The target is the YolD-like family protein from Bacteria.

Target sequence: MSDAIKGVRAKIRWKPTSAMHHLQKRKSRGHLPPDATLEDYEKIILKVLSDKSAQVYRYWYNRVPYVTVIAVVQNKQWLVMFNYDGIMESCFVLERPQQYLAKPGFEWIGFLREVDNEL

Starting antibody, heavy then light variable chain, each numbered sequentially: VH: QVQLVQSGAEVKKPGASVKVSCRASGYTFTRSFISWVRQAPGQGLEWMGWIRLSDGDTDYSQKLQGRVTMTTDTSTNTVYMELRTLQSDDTAVYYCARFGLVLDSSGSYIWKWVWGQGTTVTVSS VL: DVVMTQSPLSLPVTLGQPASISCRSSQSLLFPPPPSTLNWFQQGPGQSPRRLIYKASNRDSGVPDRFSGSGSGTDFTLKISRVEAEDVGVYYCMQRSQYPLTFGGGTKVEIK

Predicted starting complex, target first:
């Protein structure tokens, strides 16, 4: 888990074509301004992954585990999800975090500073 | 099995400092940190702060900020808590408590809590 | 800081009878949901604290099944279905929803 977090923090890696798809989706939902760049979007991911109070979940979907990190950035609750190889899956605003995180497969692990290992 | 062994009881005068040690033994390491919690006579538990064992990162309660320092010695698996400028209301039992993340046999993440035996610090003139 | 308020402060109980301890937080502990980030600790006379319950309702390893936790949000309860002599001590709730970690004031359980 911590190796994946460190990996994404060091370098954000997307599946082919997915970065621009996710960026456009954030703009269409009003989570980012219409003129937001990929750099603006990735700065949010890095802010979430650097917040010591960010909350860390493991999420199981189709027997595949994902790391999920959640923090407030600019008064919005952001979710960052990536696989254990450190490849981005999604990043979006949680408008109803209690409803979303109640879905089957979410397991709360702890705060980022508790889970993160600088070694 | 993790055990936390603390240094012995201390008697101090007002204005002095105390340094309590907490040594981890019987240890299977995962990522962990040590919290310090104190309990004045006849009172409840008060969280003082915590220190992460891997890098020495600390967070202290606002009440004790400026008077408390926590450090690690990784060569001996020991954490130290120093409380300065002691007053009579600092008389308490001081506990170290470790909690760390482990995987159980089913692959679930669980947090394990282990408490030291406590160290009595008496501050009297 | 999240303030944890326990009641009662003192709870005399007849051996073999049930006991119920209440804990209320000044802020909702529903985030992160589920389960709530509420722990229960037991401290016997002259002993270090021991965790009984984590995430509001999960018994820790080696905790007898006569102990149960319930509640969510701001209101939580620890129940002992049948009090035994070894259950004497002080019970504390503690929230782990945010730092600093904060404890309730304690409930002293004693045999009358």
């Amino acid at each position: 888990m911590s190796d994946a977090i460190k990996g994404v923090r060091a370098k954000i890696r997307w599946k082919p074509t997915s970065a621009m798809h996710h960026l456009q989706k954030r703009k269409s939902r009003g989570h980012l301004p219409p003129d937001a760049t990929l750099e603006d979007y990735e700065k949010i991911i890095l802010k979430v992954l650097s917040d010591k109070s960010a909350q860390v979940y493991r999420y199981w979907y189709n027997r595949v585990p994902y790391v999920t990190v959640i923090a407030v950035v600019q008064n919005k609750q952001w979710l960052v999800m990536f696989n254990y190889d450190g490849i981005m899956e999604s990043c979006f605003v949680l408008e109803r975090p209690q409803q979303y995180l109640a879905k089957p497969g979410f397991e709360w692990i702890g705060f980022l500073r508790e889970v993160d290992n600088e070694l | 099995q993790v055990q936390l062994v603390q240094s012995g009881a201390e008697v101090k005068k007002p204005g002095a400092s105390v340094k309590v040690s907490c040594r981890a033994s019987g240890y299977t390491f995962t990522r962990s940190f040590i919290s310090w919690v104190r309990q004045a006579p006849g009172q409840g538990l008060e969280w003082m702060g915590w220190i992460r064992l891997s890098d020495g990162d600390t967070d202290y309660s606002q009440k004790l900020q400026g008077r408390v320092t926590m450090t690690t010695d990784t060569s001996t698996n020991t954490v130290y808590m120093e409380l300065r400028t002691l007053q009579s209301d600092d008389t308490a039992v001081y506990y170290c408590a470790r909690f760390g993340l482990v995987l159980d046999s089913s692959g679930s993440y669980i947090w394990k809590w282990v408490w030291g035996q406590g160290t009595t610090v008496t501050v009297s003139s | 800081d999240v303030v944890m308020t326990q009641s009662p402060l003192s709870l005399p109980v007849t051996l073999g009878q049930p006991a119920s301890i209440s804990c209320r937080s000044s802020q909702s502990l529903l985030f992160p949901p589920p389960p709530s980030t509420l722990n229960w600790f037991q401290q016997g006379p002259g002993q270090s604290p021991r965790r009984l319950i984590y995430k509001a309702s999960n018994r820790d390893s080696g905790v007898p099944d006569r102990f149960s936790g319930s509640g969510s949000g701001t209101d939580f309860t620890l129940k002992i279905s049948r009090v035994e002599a070894e259950d004497v001590g002080v019970y504390y709730c503690m929230q782990r929803s945010q730092y600093p970690l904060t404890f309730g004031g304690g409930t002293k359980v004693e045999i009358k």

The structures described here are computed, and every effect on binding comes from a prediction, not from a laboratory measurement.

What happens to binding when three mutations go in together, heavy-chain G100→K + heavy-chain Y109→F + light-chain L30→N? Heavy-chain G100, in CDR-H3, has no lasting contact with the target. Heavy-chain Y109, in the same loop, lies against target M1, R58 and I109, and its backbone hydrogen-bonds to target E107. Light-chain L30, in CDR-L1, only grazes target Q98. Predicted affinity increases, so all three mutations are carried forward. Heavy-chain F109 keeps its predecessor's contacts and adds target E107 and L119, while heavy-chain K100 still touches nothing and light-chain N30 still grazes Q98. Nearby, the backbone of heavy-chain S32 now bonds to target E118, heavy-chain F33 reaches E118, and heavy-chain L101 reaches L119. The contacts do not show which mutation deserves the credit.

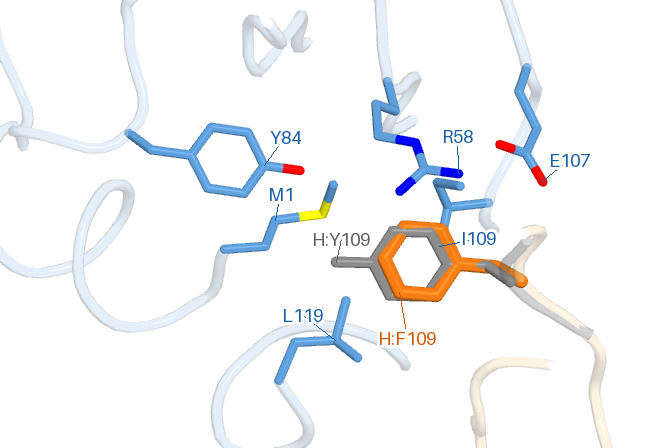
Close-up of heavy-chain Y109→F, with the old side chain in gray, the new one in orange and target M1, R58, Y84, E107, I109 and L119 in blue. The close-ups each come from a single predicted structure, whose polar contacts are dashed; the text goes by what most predictions agree on, which may be fewer bonds.

Can CDR-H1 take smaller side chains, as in heavy-chain R31→N + heavy-chain F33→L? In the best design so far, heavy-chain R31 rests against target E118, and heavy-chain F33 against target E114 and E118. Predicted affinity is essentially unchanged, and the best design so far stays as it was. Heavy-chain N31 just brushes target N117 and E118, and heavy-chain L33 keeps E114 but loses E118. The shorter side chains probably reach less far, yet the prediction shows no clear cost.

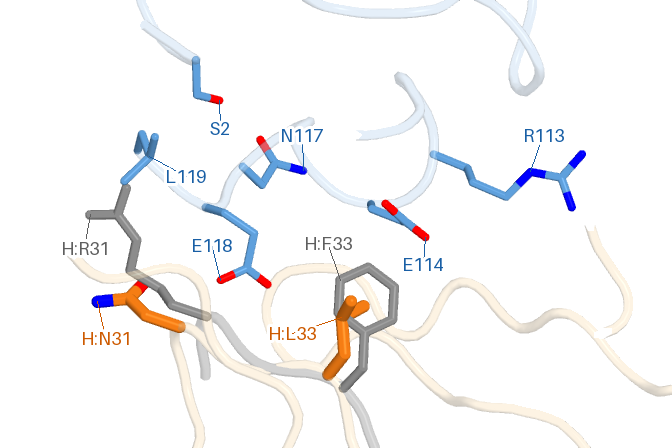
Close-up of heavy-chain R31→N and F33→L, with target S2, R113, E114, N117, E118 and L119 drawn.

How does the best design so far respond to heavy-chain R31→Y + heavy-chain R52→D + light-chain Y99→R? Heavy-chain R31 lies against target E118. Heavy-chain R52, in CDR-H2, uses its side chain to hydrogen-bond to the backbone of target R113. Light-chain Y99, in CDR-L3, packs against target F111 and E114 and hydrogen-bonds to E114. The mutant is predicted to impair binding severely, and it is dropped. None of the three new side chains can be placed reliably, so their contacts cannot be read. Two of the mutations remove positive charge near an acidic part of the target, which may contribute, but the three effects cannot be separated.

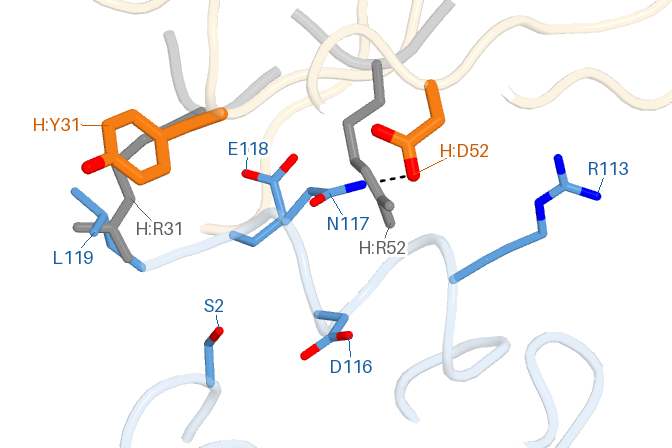
Close-up of heavy-chain R31→Y and R52→D, with target S2, R113, D116, N117, E118 and L119 drawn.

Does restoring one hydroxyl group matter? The mutation is heavy-chain F109→Y, at a ring that touches target M1, R58, E107, I109 and L119 while its backbone bonds to E107. Predicted affinity stays about the same, so F109 remains in the best design so far. Heavy-chain Y109 gains a side-chain hydrogen bond to target Y84 and keeps the backbone bond, but no longer packs against E107. Elsewhere, heavy-chain R52 reaches target N117 and heavy-chain L101 reaches E118, while heavy-chain S32 and F33 let go of E118. The gains and losses may roughly cancel.

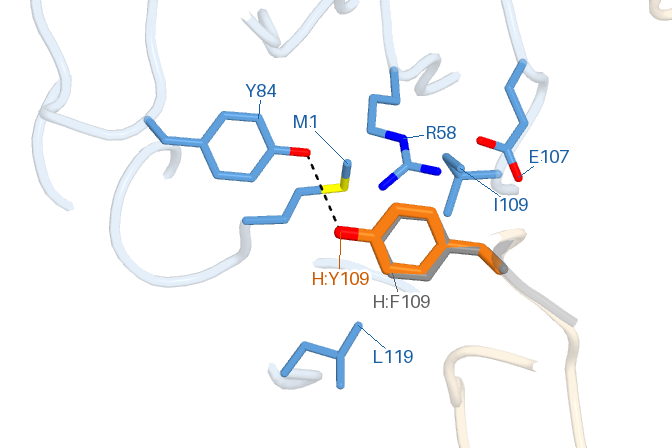
Close-up of heavy-chain F109→Y, with target M1, R58, Y84, E107, I109 and L119 drawn.

What if the same tyrosine arrives with two partners, as heavy-chain S32→N + heavy-chain F109→Y + light-chain F31→L? Heavy-chain S32 makes a backbone hydrogen bond to target E118, heavy-chain F109 has the contacts just described, and light-chain F31, in CDR-L1, lies against target Q55. No clear change in binding is predicted, and the mutant is not adopted. Heavy-chain N32 has no lasting contact. Heavy-chain Y109 again bonds to target Y84 but no longer reaches L119. Light-chain L31 moves to target W108, plausibly because leucine is still greasy enough to lie on that ring. Around them, heavy-chain R52 trades its bond to the backbone of target R113 for packing on N117.

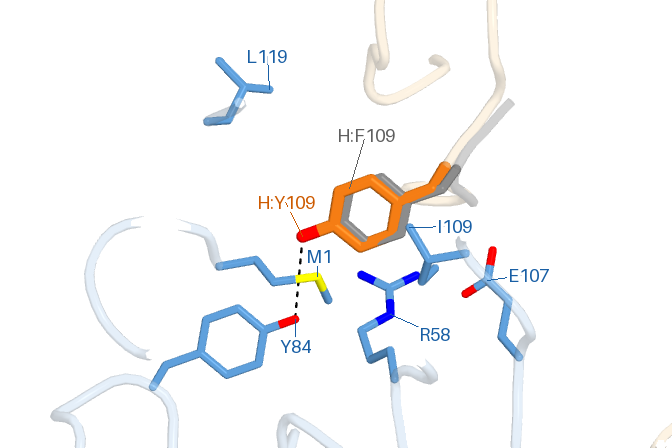
Close-up of heavy-chain F109→Y in the triple mutant, with target M1, R58, Y84, E107, I109 and L119 drawn.

What does a new ring in CDR-L1 do, in heavy-chain R31→N + light-chain P35→H? Heavy-chain R31 packs against target E118, and light-chain P35 has no lasting contact. The pair is predicted to improve binding, and both mutations are kept. Light-chain H35 now lies on target W108, while heavy-chain N31 only skims N117 and E118. The light chain also gains a backbone bond from N30 to target Q98, and its F31 and P32 reach target F111. On the heavy side, S32 and F33 lose E118, and T58 loses a backbone bond to R113. Histidine's aromatic ring plausibly suits tryptophan, though the heavy-chain mutation came along with it.

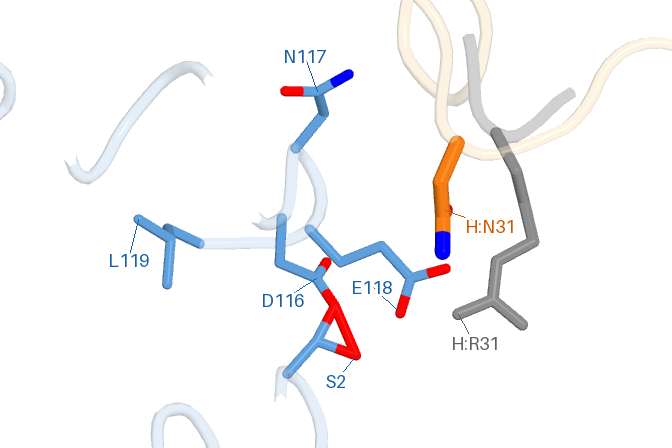
Close-up of heavy-chain R31→N, with target S2, D116, N117, E118 and L119 drawn.

Can the best design so far absorb heavy-chain G107→R + light-chain R96→I? Heavy-chain G107, in CDR-H3, makes a backbone hydrogen bond to target R58. Light-chain R96, in CDR-L3, packs on target W108 and forms a salt bridge with target E114. Predicted affinity decreases sharply, and neither mutation is kept. Both new side chains lack a dependable position in the model. Isoleucine has no charge to pair with E114, a likely part of the loss, but the share due to heavy-chain R107 is unknown.

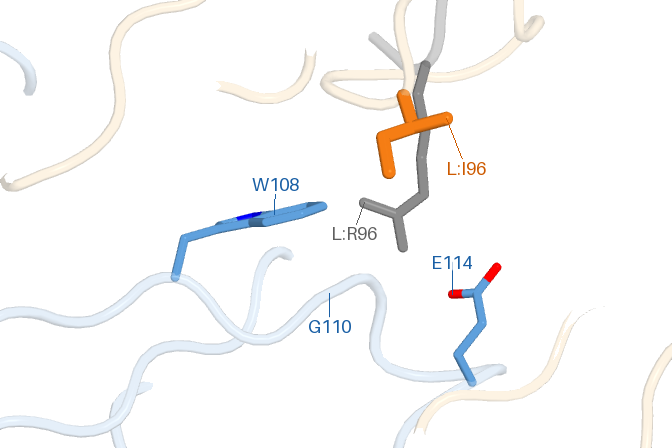
Close-up of light-chain R96→I, with target W108, G110 and E114 drawn.

Next come heavy-chain F33→L + heavy-chain D104→T: does the interface prefer them? By now heavy-chain F33 rests on target R113 and E114, while D104, in CDR-H3, has no lasting contact. Binding is predicted to improve, and both mutations join the best design so far. Heavy-chain L33 settles against target N117, and heavy-chain T104 still touches nothing. Heavy-chain R52 gains a hydrogen bond to N117, and light-chain Y99 reaches R113. The contacts do not say which mutation helps; F33→L made no clear difference when it came earlier with R31→N.

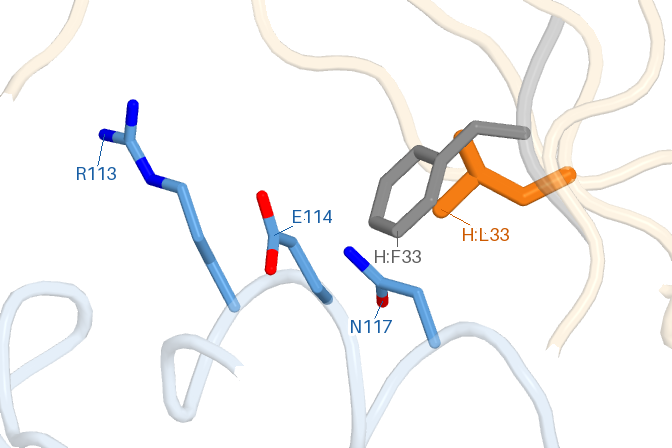
Close-up of heavy-chain F33→L, with target R113, E114 and N117 drawn.

Would a lysine serve in CDR-L3? The mutant is heavy-chain S108→T + light-chain Y99→K. Heavy-chain S108 grazes target R58 and E107; light-chain Y99 packs on target R113 and E114 and hydrogen-bonds to E114. The result is a large predicted loss of affinity, and the best design so far stands. Heavy-chain T108 touches the same two residues as lightly as serine did. Light-chain K99, however, sits with its positive charge close to that of target R113, and this repulsion is the likelier problem. Heavy-chain R52 also loses its bond to N117.

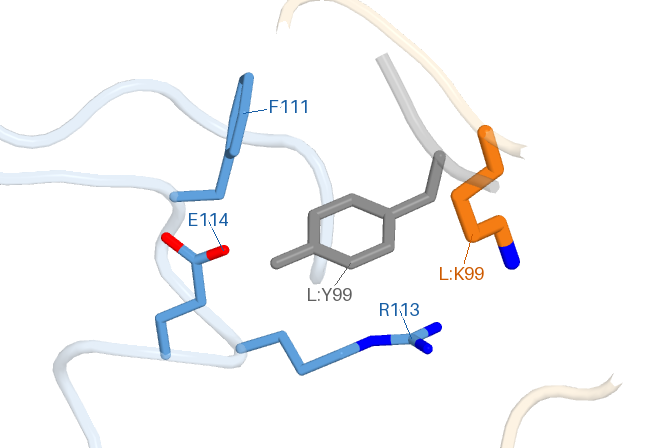
Close-up of light-chain Y99→K, with target F111, R113 and E114 drawn.

What does removing a negative charge from CDR-H2 do, in the single mutation heavy-chain D55→N? D55 has no lasting contact with the target. Predicted affinity increases, and the mutation is carried forward. Heavy-chain N55 itself only skims target N117. The larger change is at heavy-chain R52, whose side chain now hydrogen-bonds to the backbone of target E114 and D116 and packs on E118, giving up its bond to N117. Losing a negative charge near this acidic stretch probably eases repulsion.

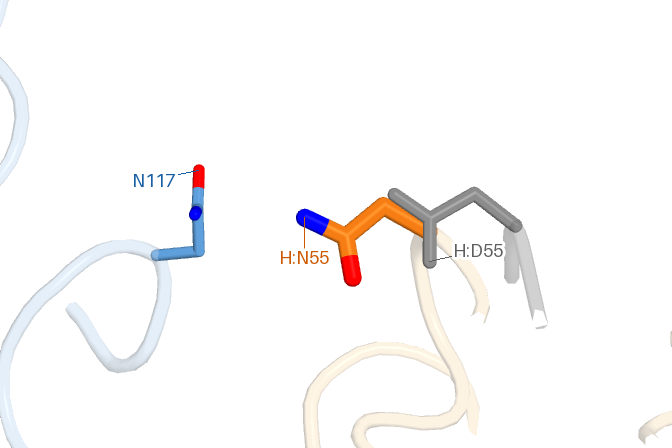
Close-up of heavy-chain D55→N, with target N117 drawn.

Is there room for a larger side chain in CDR-H3, as in heavy-chain L103→F? L103 makes only slight contact with target R58. The mutation is predicted to impair binding, and leucine stays. Heavy-chain F103 touches R58 just as lightly, but its surroundings suffer: heavy-chain F109 loses both its packing on R58 and its backbone bond to target E107, and heavy-chain R52 leaves E118. The bulkier ring may disturb the loop.

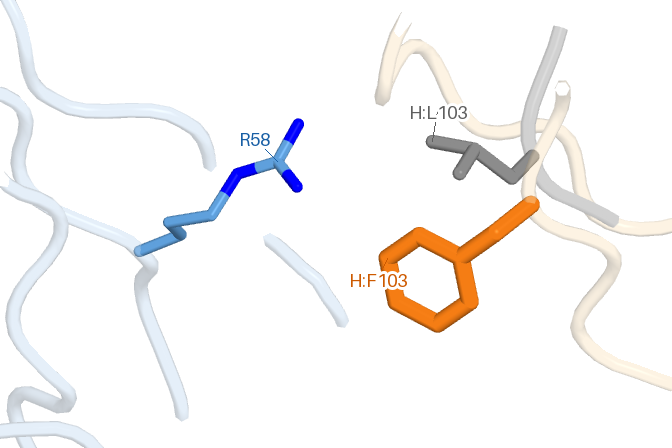
Close-up of heavy-chain L103→F, with target R58 drawn.

How much rests on the lysine at the tip of CDR-H3? Heavy-chain K100→P tests it alone. In the best design so far, K100 packs on target E118 and forms a salt bridge with it. Predicted affinity falls by a large margin, and the lysine is retained. Heavy-chain P100 only skims E118, and heavy-chain R52 loses its own salt bridge there, shifting to the backbone of target R113. Proline carries no charge to answer the glutamate, which likely explains much of the loss.

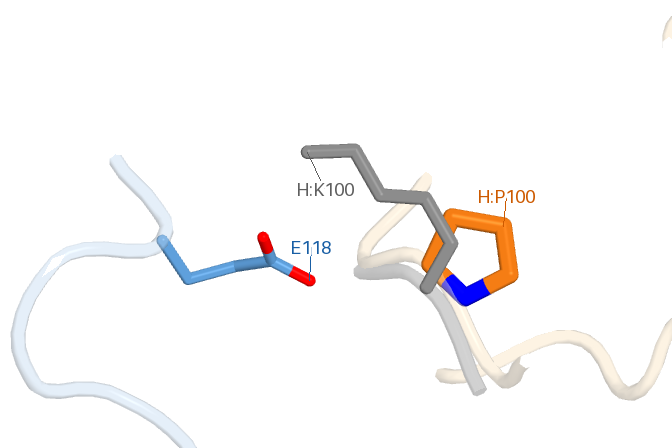
Close-up of heavy-chain K100→P, with target E118 drawn.

What if both polar anchors of CDR-L3 change, through light-chain R96→I + light-chain Y99→T? R96 packs on target W108 and pairs with E114; Y99 packs on target F111, R113 and E114 and hydrogen-bonds to E114. The double mutant is predicted to impair binding severely and is rejected. The model gives neither new side chain a trustworthy position. Isoleucine cannot replace the charge and threonine has no ring, so both losses may count, in unknown proportion.

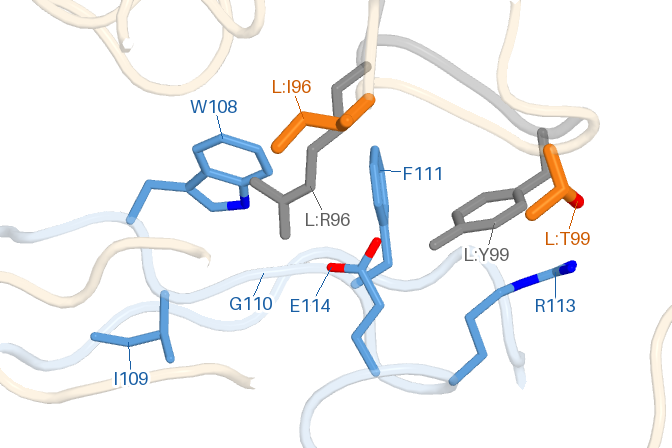
Close-up of light-chain R96→I and Y99→T, the variant laid onto the earlier design's pose, with target W108, I109, G110, F111, R113 and E114 drawn.

Does heavy-chain F109→Y behave the same in this improved background when joined by light-chain F31→I? Heavy-chain F109 packs on target R58, E107, I109 and L119, with a backbone bond to E107; light-chain F31 packs on target Q55 and F111. This time predicted affinity drops steeply, and both phenylalanines stay. Heavy-chain Y109 bonds to target Y84 but loses the backbone bond to E107. Light-chain I31 keeps Q55 and exchanges F111 for W108. At target E118, the heavy-chain K100 salt bridge and the L101 backbone bond disappear. Losing the aromatic contact with F111 may matter, but the pair does not isolate it.

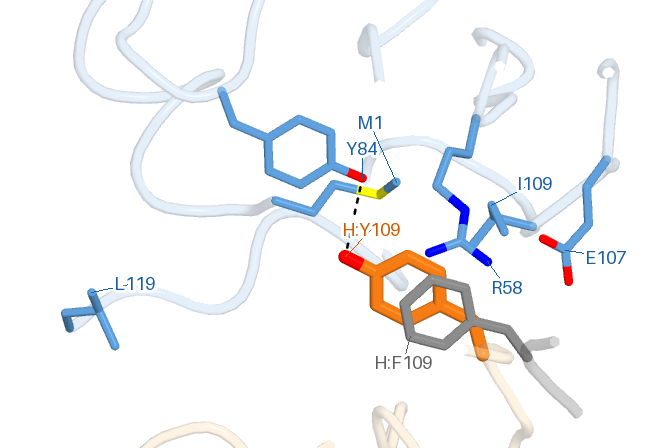
Close-up of heavy-chain F109→Y in the double mutant, with target M1, R58, Y84, E107, I109 and L119 drawn.

Can charged positions be adjusted gently, with heavy-chain D59→T + heavy-chain K100→R? D59, in CDR-H2, forms a salt bridge with target R113, and K100 forms one with target E118. The mutant is predicted to impair binding, so neither mutation is kept. Heavy-chain T59 merely brushes R113, as expected of a side chain without charge. Heavy-chain R100 keeps its positive charge, yet only brushes E118 in the model. Light-chain H35 also comes away from target W108. The two contributions remain tangled.

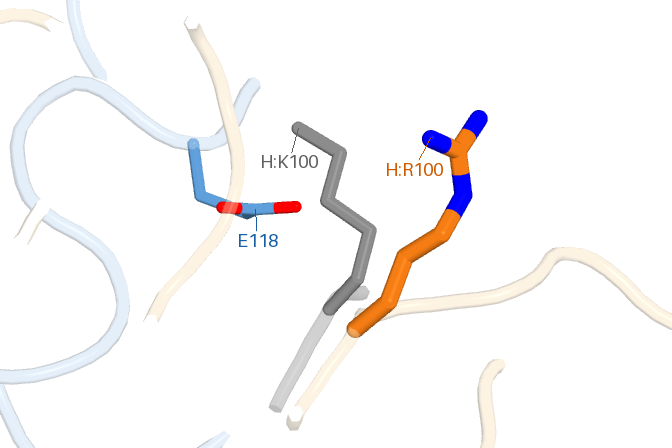
Close-up of heavy-chain K100→R, with target E118 drawn.

What follows from heavy-chain L33→Y + heavy-chain R52→Q? L33 packs on target E114. R52 hydrogen-bonds to the backbone of target E114 and D116, packs on N117 and E118, and forms a salt bridge with E118. Predicted affinity decreases, and the best design so far is unchanged. Heavy-chain Y33 moves to target R113, while Q52 retains only N117. Glutamine has no charge to pair with E118, a plausible cause, although tyrosine may add to it.

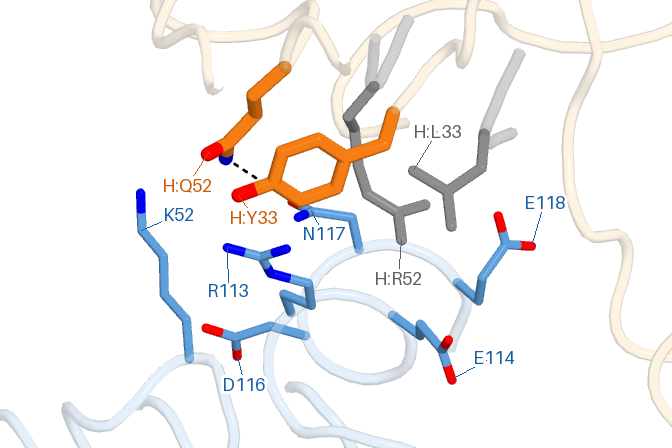
Close-up of heavy-chain R52→Q and L33→Y, with target K52, R113, E114, D116, N117 and E118 drawn.

Finally, what does light-chain Y99→R do on its own? Y99 packs on target F111, R113 and E114 and hydrogen-bonds to E114. The mutation is predicted to impair binding badly, and tyrosine stays. Light-chain R99 still packs on F111 and gains a hydrogen bond to target S53, but its contacts with R113 and E114 are gone. Its positive charge is probably unwelcome beside R113.

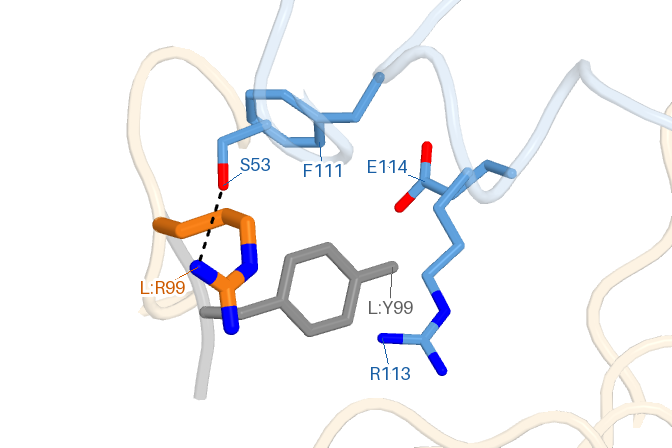
Close-up of light-chain Y99→R, with target S53, F111, R113 and E114 drawn.

The overall best is therefore the design reached with heavy-chain D55→N. It carries heavy-chain R31→N, F33→L, D55→N, G100→K, D104→T and Y109→F, with light-chain L30→N and P35→H, and its predicted affinity is far higher than that of the start.

Final design, heavy then light variable chain: VH: QVQLVQSGAEVKKPGASVKVSCRASGYTFTNSLISWVRQAPGQGLEWMGWIRLSNGDTDYSQKLQGRVTMTTDTSTNTVYMELRTLQSDDTAVYYCARFKLVLTSSGSFIWKWVWGQGTTVTVSS VL: DVVMTQSPLSLPVTLGQPASISCRSSQSLNFPPPHSTLNWFQQGPGQSPRRLIYKASNRDSGVPDRFSGSGSGTDFTLKISRVEAEDVGVYYCMQRSQYPLTFGGGTKVEIK

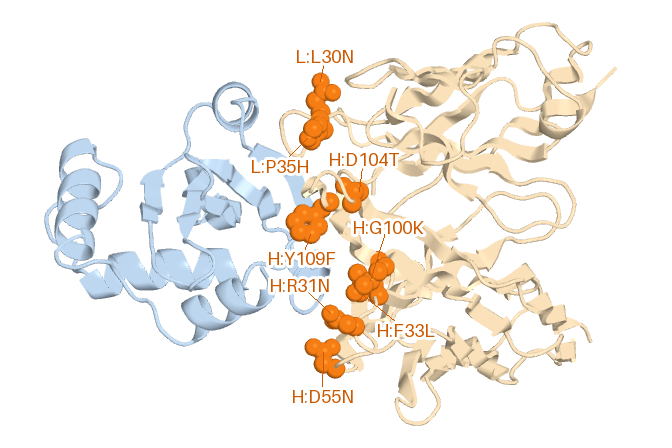
The whole final complex, with the target in pale blue, the binder in pale orange and the side chains that differ from the start as orange spheres.

What does this target want from a binder? The predictions favor matching its charges and covering its aromatic residues. Light-chain position 99 is the clearest case: tyrosine serves F111, R113 and E114 together, arginine alone is very costly, and lysine and threonine fare as badly in company. Light-chain 96 appears to need arginine for E114 and W108, though isoleucine was never tried alone.

Near target E118, positive charge is favored at heavy-chain 100, where proline alone is very costly, and probably at heavy-chain 52, where aspartate and glutamine both lose in combinations. At heavy-chain 59, aspartate suits target R113, again with some doubt. Heavy-chain 55 is better without its negative charge.

Against the target's hydrophobic surface, heavy-chain 109 wants an aromatic ring, with phenylalanine and tyrosine about equal when compared directly. An aromatic at light-chain 31 and histidine at light-chain 35 look useful but are not isolated. Leucine is preferred to phenylalanine at heavy-chain 103. Above all, the predictions advise against placing positive charge beside R113 or removing it from around E118.